The starting design is an 88-residue minibinder modelled against a WD repeat-containing protein 54 beta-propeller domain-containing protein from Strongyloidea. It rests on the target through its first and third helices.

Target sequence: MNLRLRSREAQLSQLHAQAEFGEKENDDNLSWSSFCRGITCNENFILVGTSFGHIIQFQCNSELSISTKKYFKEHSASIVDLATCCYDLITCSGDSSGLIIIWNKNFKGVQVKIATEHPITAMSILRKQIIVGTLRGRIILYSATGGELKAEVEYRHSDELPNCLIMGAQFTNGRGSDIALACFDRNMLFRYRLCRKNVS

Starting design: GDDDYILERRKNFFEKNPEVYEEYQALSSPFLRRAFSSSSSSFSPEDLPRLELLLEDFLRAFFKAHFRQRIREGLRAERNGDFSAEYS

The two are predicted to dock like this:
Amino acid sequence: MNLRLRSREAQLSQLHAQAEFGEKENDDNLSWSSFCRGITCNENFILVGTSFGHIIQFQCNSELSISTKKYFKEHSASIVDLATCCYDLITCSGDSSGLIIIWNKNFKGVQVKIATEHPITAMSILRKQIIVGTLRGRIILYSATGGELKAEVEYRHSDELPNCLIMGAQFTNGRGSDIALACFDRNMLFRYRLCRKNVS
Amino acid sequence: GDDDYILERRKNFFEKNPEVYEEYQALSSPFLRRAFSSSSSSFSPEDLPRLELLLEDFLRAFFKAHFRQRIREGLRAERNGDFSAEYS
């Protein structure tokens, strides 16, 4: 029977939103909601990912008041990360099943879906490049072609950090040529520098 | 499976980093107290699966924030003594 599952999903989604944003009297939720499955800004929005695969949009005004919420339910697995490119304001979302969704600039719809086929644990986007860290230590770099992140995914780089659960993956410069990763298993940063082969 | 792999990595990390575990406990205790208050004055066995999902969400958020900070701090340390920078 689907009624019990729907009721539980609704209860968990409501409780999840309350836990993330809290009552003003018990304001601890605000601190951990900034660290939840992902938070980002796009076109004066605040976007928060949930364990049900929902993305919640809040209107951002001068006082950050919560006046409007929209729910985007394209993911069916837990959100792992939300990332926005600071240059073109394109946002992507990744879930635990390995699905990445790239949303158009104003978050009005899905632009492309990428099936990575690996459980995602970390993700970042910059300049039409997406870096993905995975549960078992695979690192994947995607590039998109064209002016609208299309479904064509170029498998630009693949490496494996044996026995490493990747917990962080970020572009570290504005050109998108430097990447840093962190994992549970080692107390160090892993660095990759992307080189352009056709410069010569 | 994957769940056991994750639990092992989390346990090993907290064991190697006890100060981080203490931070996690300090942050999670007020959250747990409020979750019990939100479910009225009593806790039933039917609430346990909901609480487990909330704790898992909190733990994921905690680690995400922690490793973002670890990357920021590591990059700062590299700039102060970075001798391995590469250019092409």

In the first helix, Asp2, Tyr5 and Ile6 gather around the target's Leu135, while Arg9 and Phe13 meet its Phe184. In the third, Phe63, Phe67, Ile71 and Leu75 line a largely nonpolar stretch of the target that includes Met167, Phe184 and Leu189. Salt bridges flank this core, including those from binder Lys64 and Arg68 to target Asp81.

All structures here are predicted, and the effect of each substitution is judged from the modelled interface, not measured. Each step is compared with the parent, the best design up to that point.

The first step, Arg9Lys/Lys16Arg/Phe83Glu/Tyr87Phe, ranks higher than the starting design and becomes the parent. Lys9 keeps the arginine's packing and its salt bridge to target Asp185, and adds a hydrogen bond to the backbone of target Asn163. Arg16 reaches the backbone of target Phe184, where the lysine only grazed neighbouring Asp185. Glu83 and Phe87 make no lasting contact. The new hydrogen bonds plausibly help, although the pose also shifts and no single substitution can be credited.

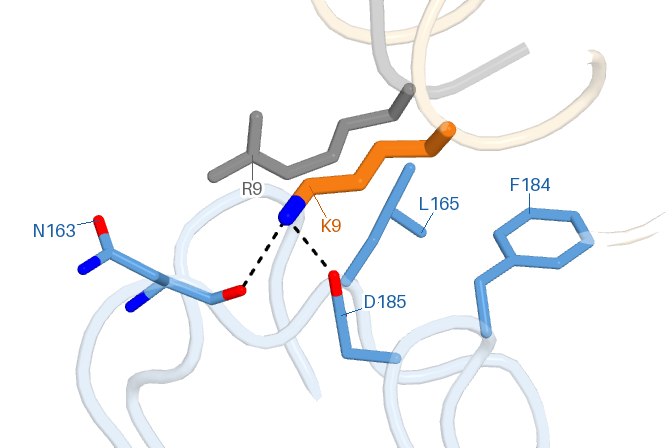
Arg9Lys beside target Asn163, Leu165, Phe184 and Asp185, with the old side chain gray, the new one orange and target residues blue. Dashes in these pictures mark polar contacts in a single prediction; the text goes by what most predictions agree on, which may be fewer bonds.

With Phe31Leu/Gln69Arg/Gly74Ala, predicted binding is essentially unchanged, so the parent stays. Leu31 gives up the ring's contact with target His16, and Arg69 finds no partner. Ala74 now touches target Leu189, but binder Ile71 and Leu75 lose that same residue as the pose moves, so one contact may simply replace others.

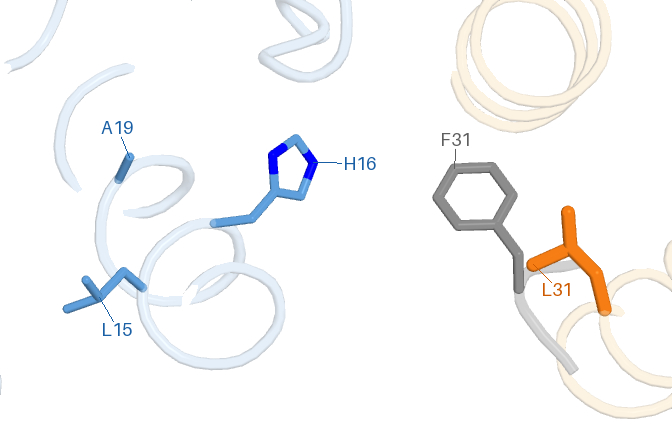
Phe31Leu near target Leu15, His16 and Ala19.

Phe31Leu/Leu54Ser/Phe62Leu scores far below the parent. No reliable pose emerges. In the parent, Leu54 lies against target Ser33 and Phe62 only brushes target Arg8. Since Phe31Leu was tolerated in the previous step, suspicion falls on the other two. Removing nonpolar bulk could weaken the binder's own core, but these sparse contacts do not explain the drop.

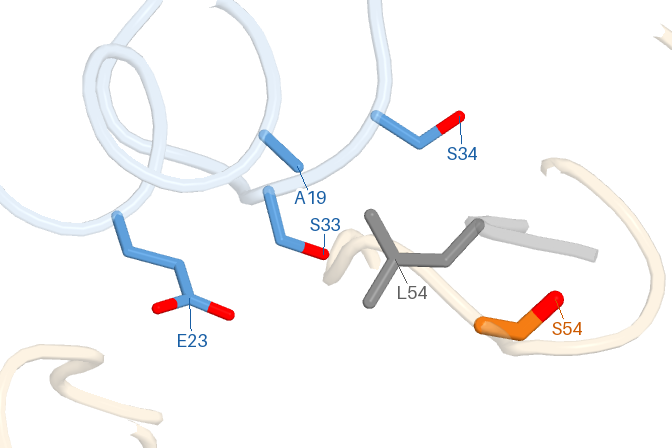
Leu54Ser, overlaid on the parent's pose, near target Ala19, Glu23, Ser33 and Ser34.

Arg60His/Ala65Gln/Gln69Arg ranks level with the parent and is not kept. Arg60 sits close to the like charge of target Arg37; histidine relieves this and hydrogen bonds to the backbone of target Arg37 and Val80. Gln65 and Arg69 hold no steady contact. The local chemistry looks more comfortable, yet the shifted complex gains nothing overall.

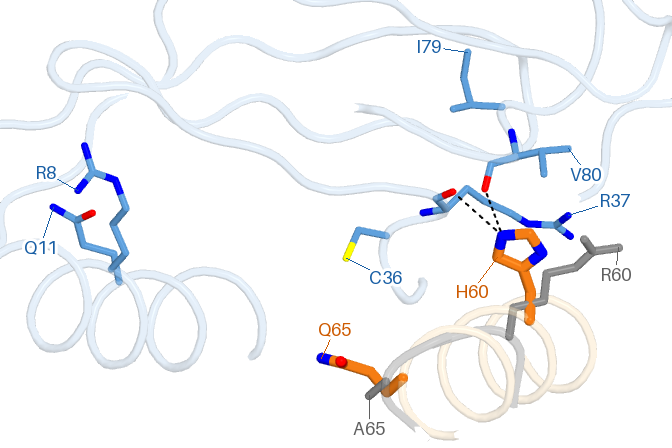
Arg60His and Ala65Gln, with target Arg8, Gln11, Arg37 and Val80.

After His66Ala/Phe67Val/Arg68Gly, the modelled interface deteriorates sharply. The binder can no longer be placed with confidence. Of the three, only Phe67 steadily touches the target in this parent, covering its Met167, Ala182, Cys183 and Phe184. Valine is probably too short to fill that space, and a glycine next door may also loosen the helix.

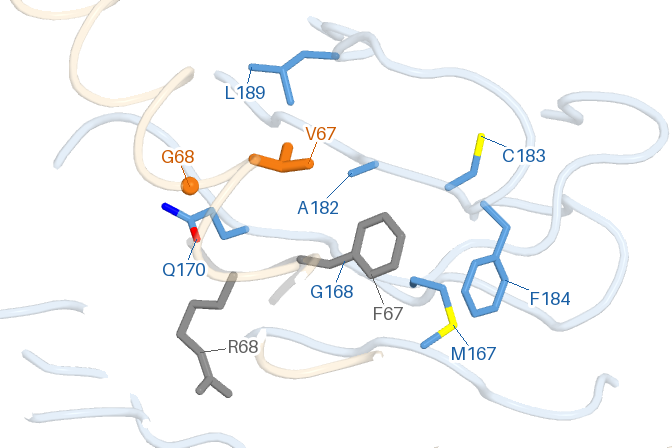
Phe67Val and Arg68Gly, overlaid on the parent's pose, with target Met167, Gln170, Ala182, Cys183 and Phe184.

Asp2Pro/Tyr5Glu/Arg34Asn/Leu53Glu is expected to be a much weaker binder. Pro2 still touches target Leu135 but cannot pair with Arg136 beside it. Glu5 takes over that salt bridge, at the cost of the tyrosine's backbone hydrogen bond and its packing on target Leu135, Arg136 and Leu165. Asn34 and Glu53 contribute little contact. A charge pair seems a poor exchange for covering these leucines.

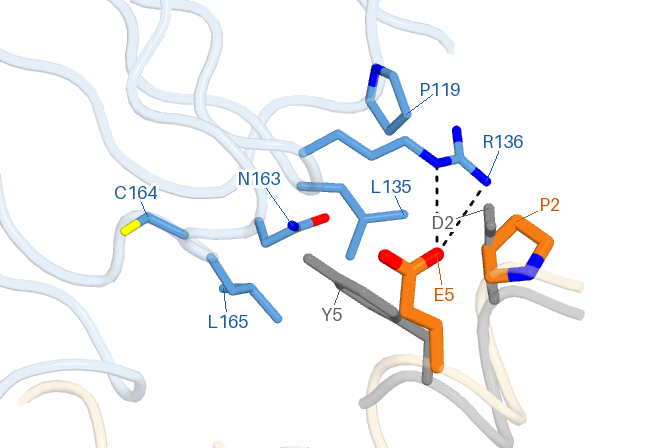
Tyr5Glu and Asp2Pro beside target Leu135, Arg136 and Leu165.

Arg16Phe/Phe58Trp/Phe67Tyr/Leu75Gly also ranks far lower. The prediction settles on no trustworthy pose, and there are several possible reasons. Phe16 cannot donate the side-chain hydrogen bond to target Phe184, Trp58 enlarges a residue lying on target Leu12, and Tyr67 brings a hydroxyl into a nonpolar site. Gly75 removes the side chain that covered target Thr172 and Leu189.

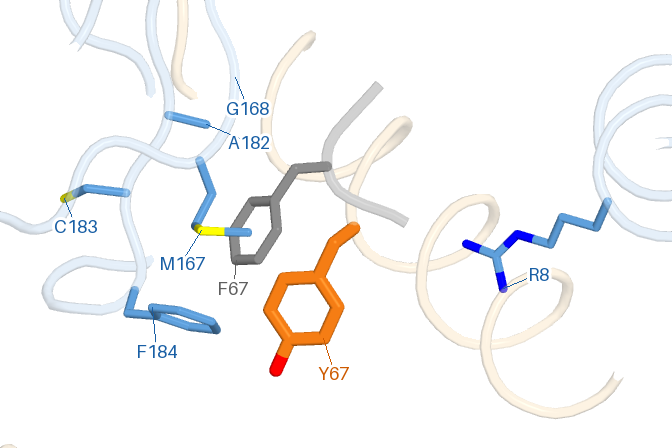
Phe67Tyr, overlaid on the parent's pose, among target Met167, Ala182, Cys183 and Phe184.

Predicted binding is greatly reduced by Lys64Phe/Ala65Gly/Arg70Asn/Glu78Ala. Phe64 rests on target Thr121 but loses the lysine's hydrogen bond there and its salt bridge to target Asp81. Asn70 no longer reaches target Asn187, Ala78 drops the salt bridge to target Arg191, and Gly65 touches nothing. Stripping these polar links together probably costs more than the new packing returns.

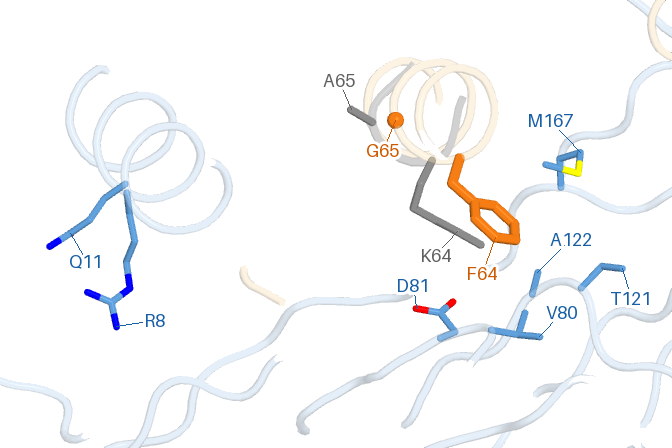
Lys64Phe and Ala65Gly, with target Val80, Asp81, Thr121 and Met167.

With Asp82Val/Ser84Asp/Ala85Arg, the modelled interface improves, and this design becomes the parent. None of the three old residues held the target. Now Val82 packs against target Arg191 and Asp84 forms a salt bridge with it. Arg85 pairs with target Asp159, hydrogen bonds to its Tyr192 and lies across its Leu161 and Phe190.

The pose shifts, and the backbones of binder Gly81, Glu83 and Arg85 hydrogen bond to those of target Leu189 and Arg191, as one strand does alongside another in a sheet. This added surface likely outweighs the loss of Glu78's salt bridge and of Ile71's contact with target Leu189.

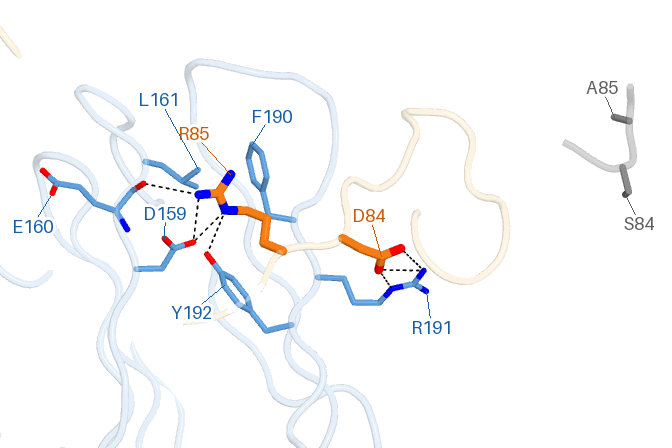
Ala85Arg and Ser84Asp, with the old binder overlaid on the new pose, beside target Asp159, Leu161, Phe190, Arg191 and Tyr192.

Arg16Gln/Ser38Met/Leu53Lys/Glu83Tyr scores below the new parent. Gln16 loses the hydrogen bond to target Phe184. Glu83, idle when first introduced, now has a salt bridge to target Arg186 and backbone bonds to the target strand; tyrosine keeps only the packing on target Phe190. Binder Asp84 loses its salt bridge too. New contacts from Met38 to target Phe21 and Lys53 to target Ser51 apparently do not compensate.

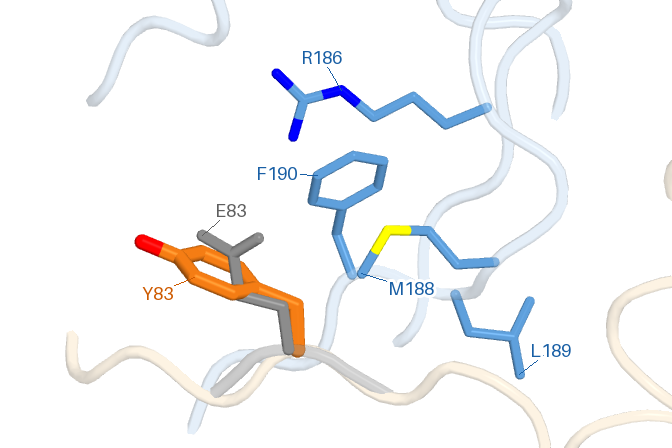
Glu83Tyr beside target Arg186, Met188, Leu189 and Phe190.

Lys9Thr/Leu75Ser/Arg85Leu ranks lower as well. Thr9 retains some packing but loses its links to target Asn163 and Asp185, and Ser75 hardly reaches target Leu189. Leu85 preserves the backbone bond and the contacts with target Phe190 and Tyr192, but cannot pair with target Asp159. Each substitution shortens a side chain and sheds contacts, so the cost may be shared.

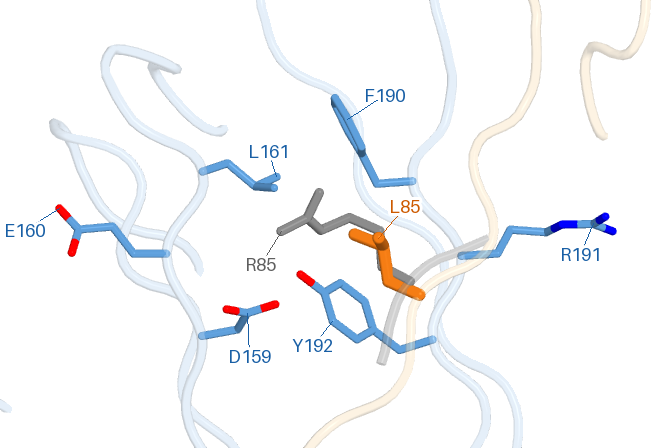
Arg85Leu among target Asp159, Leu161, Phe190, Arg191 and Tyr192.

Phe63Lys/Lys64Arg/Val82Ile/Arg85Ser falls far below the parent. With no dependable pose, only the old contacts offer clues. Lys63 puts a charge where a ring covered target Met167 and Phe184, and Ser85 lacks the length and charge to pair with target Asp159. Arg64 and Ile82 are milder changes, though this step cannot clear them.

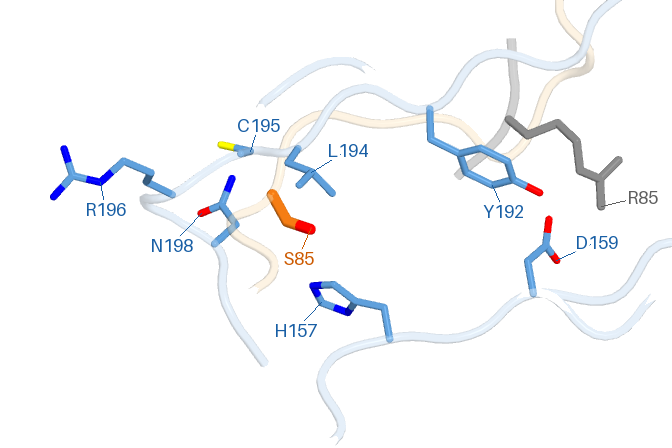
Arg85Ser, overlaid on the parent's pose, near target His157, Asp159, Tyr192 and Leu194.

For Tyr5Lys/Phe31Gln/Arg50Asn/Arg85Met, predicted binding is again much reduced. Lys5 loses the tyrosine's backbone hydrogen bonds and brings a positive charge near target Arg136. Gln31 stays out of contact, while Asn50 touches target Trp32. Met85 finds nonpolar partners, including target Ile139 and Leu194, but the binder's strand slides along the target and the salt bridge to its Asp159 is gone. Fresh contacts can accompany a poorer overall fit.

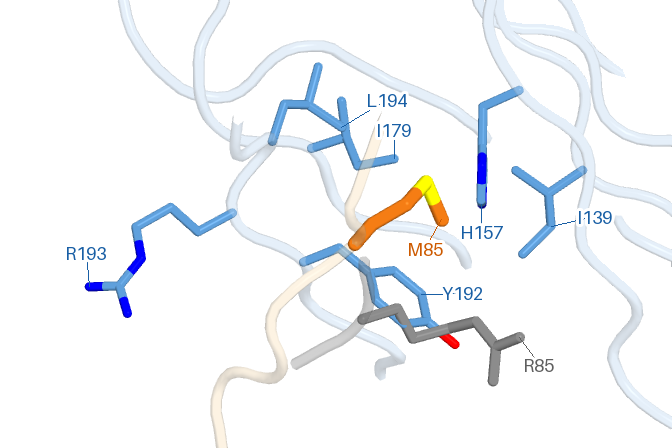
Arg85Met, with the old binder overlaid on the new pose, among target Ile139, His157, Ile179, Tyr192 and Leu194.

The modelled interface deteriorates markedly with Arg10Val/Leu53Phe/Lys64Asp/Ser88Ile. Val10 still meets target Phe184, Phe53 touches target Ser33, and Ile88 keeps one of the serine's two hydrogen bonds to target Ser158. The likeliest culprit is Asp64, which turns a salt bridge with target Asp81 into a meeting of two negative charges.

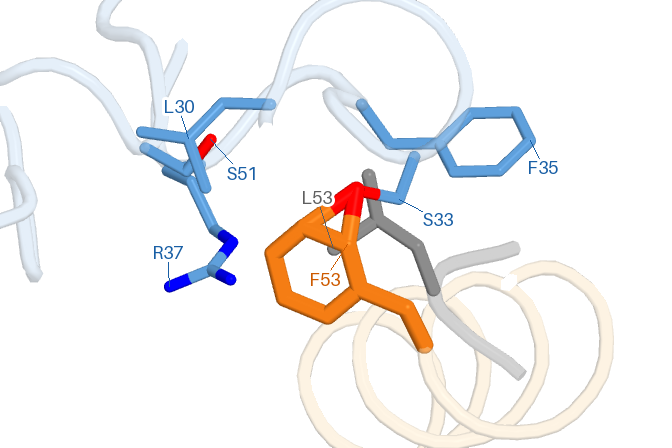
Leu53Phe near target Ser33, Phe35, Arg37 and Ser51.

Asp2Glu/Phe31Leu/Arg79Val scores about the same as the parent, which is retained. Glu2 stays on target Leu135 without the salt bridge to target Arg136, suggesting that this pair is dispensable. Positions 31 and 79 have no steady hold on the target before or after.

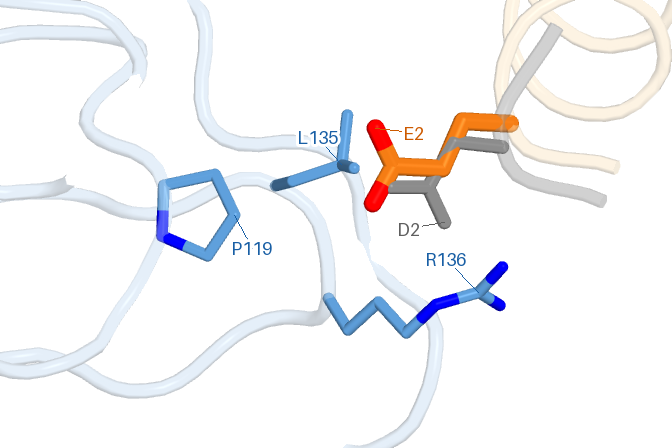
Asp2Glu beside target Pro119, Leu135 and Arg136.

Phe13Lys/Leu54Met/Ile71Ala is expected to bind far more weakly. Its placement on the target becomes uncertain. Leu54 has no lasting contact in this parent, but Phe13 rests on target Phe184, and Ile71 fills a site formed by target Gly168, Gln170 and Ala180 to Ala182. A charge on the first patch and a cavity in the second could each be costly.

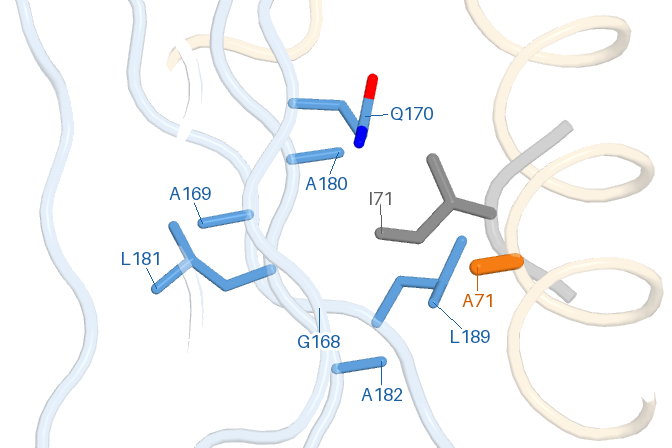
Ile71Ala, overlaid on the parent's pose, among target Gly168, Gln170, Ala180, Leu181 and Ala182.

Tyr5Leu/Leu54Tyr/Phe63Leu leaves predicted binding about where it was and is not carried forward. Leu5 packs on target Leu135 and Arg136 without the tyrosine's hydrogen bonds, Leu63 keeps target Phe184 while losing Met167, and Tyr54 just grazes target Leu15. Set against the earlier charged replacements, this suggests that nonpolar character matters more than an aromatic ring at binder positions 5 and 63.

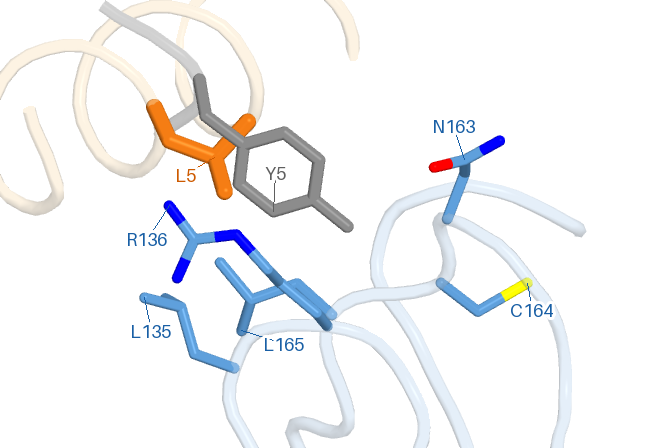
Tyr5Leu beside target Leu135, Arg136, Asn163 and Leu165.

Ser38His/Arg70Gln/Gly74Pro/Val82Ile ranks alongside the parent and does not replace it. Gln70 exchanges a hydrogen bond to target Asn187 for packing on target Leu189, and Ile82 lies on target Arg191 as valine did. His38 and Pro74 make no steady contact. Proline usually strains a helix, so its tolerance in the model deserves caution.

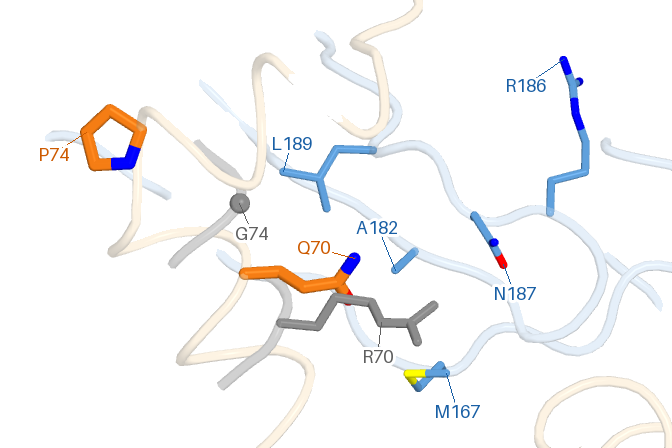
Arg70Gln and Gly74Pro near target Ala182, Asn187 and Leu189.

The best design overall combines Arg9Lys/Lys16Arg/Phe83Glu/Tyr87Phe with Asp82Val/Ser84Asp/Ala85Arg. It ranks above the start, and its interface is predicted with confidence. Its Phe87, initially out of contact, now nestles among target Leu141, Ile179, Tyr192 and Leu194.

Final design: GDDDYILEKRKNFFERNPEVYEEYQALSSPFLRRAFSSSSSSFSPEDLPRLELLLEDFLRAFFKAHFRQRIREGLRAERNGVEDREFS

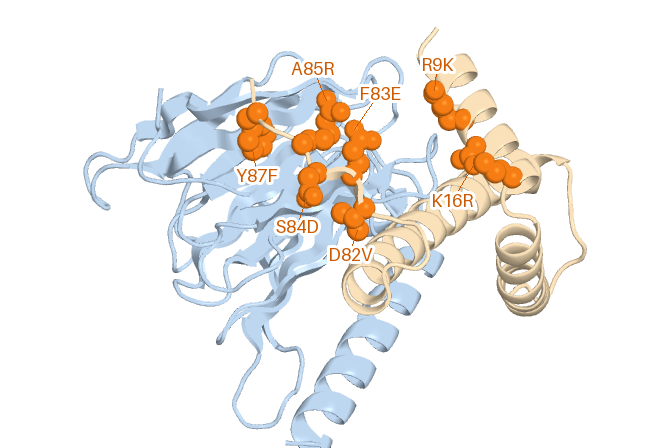
The whole final complex, with the target pale blue, the binder pale orange and side chains that differ from the start as orange spheres.

Because substitutions came in groups, the lessons for individual positions remain inferences. The predictions favor a nonpolar core, with binder Phe13, Phe67, Ile71 and Leu75 covering the target's surface around Phe184, Ala182 and Leu189, and an aromatic residue or leucine at binder positions 5 and 63. Around it they favor matched polar partners: Lys9 for target Asp185, Arg16 for the backbone of target Phe184, and Lys64 for target Asp81. They also favor a short binder strand paired with target Leu189 to Arg191, with Glu83 and Asp84 facing target Arg186 and Arg191, and Arg85 reaching target Asp159. Designs rank lower when they put charges on the nonpolar patches, shrink the side chains at 67, 71 or 75, place an acid opposite target Asp81, or give up Arg85.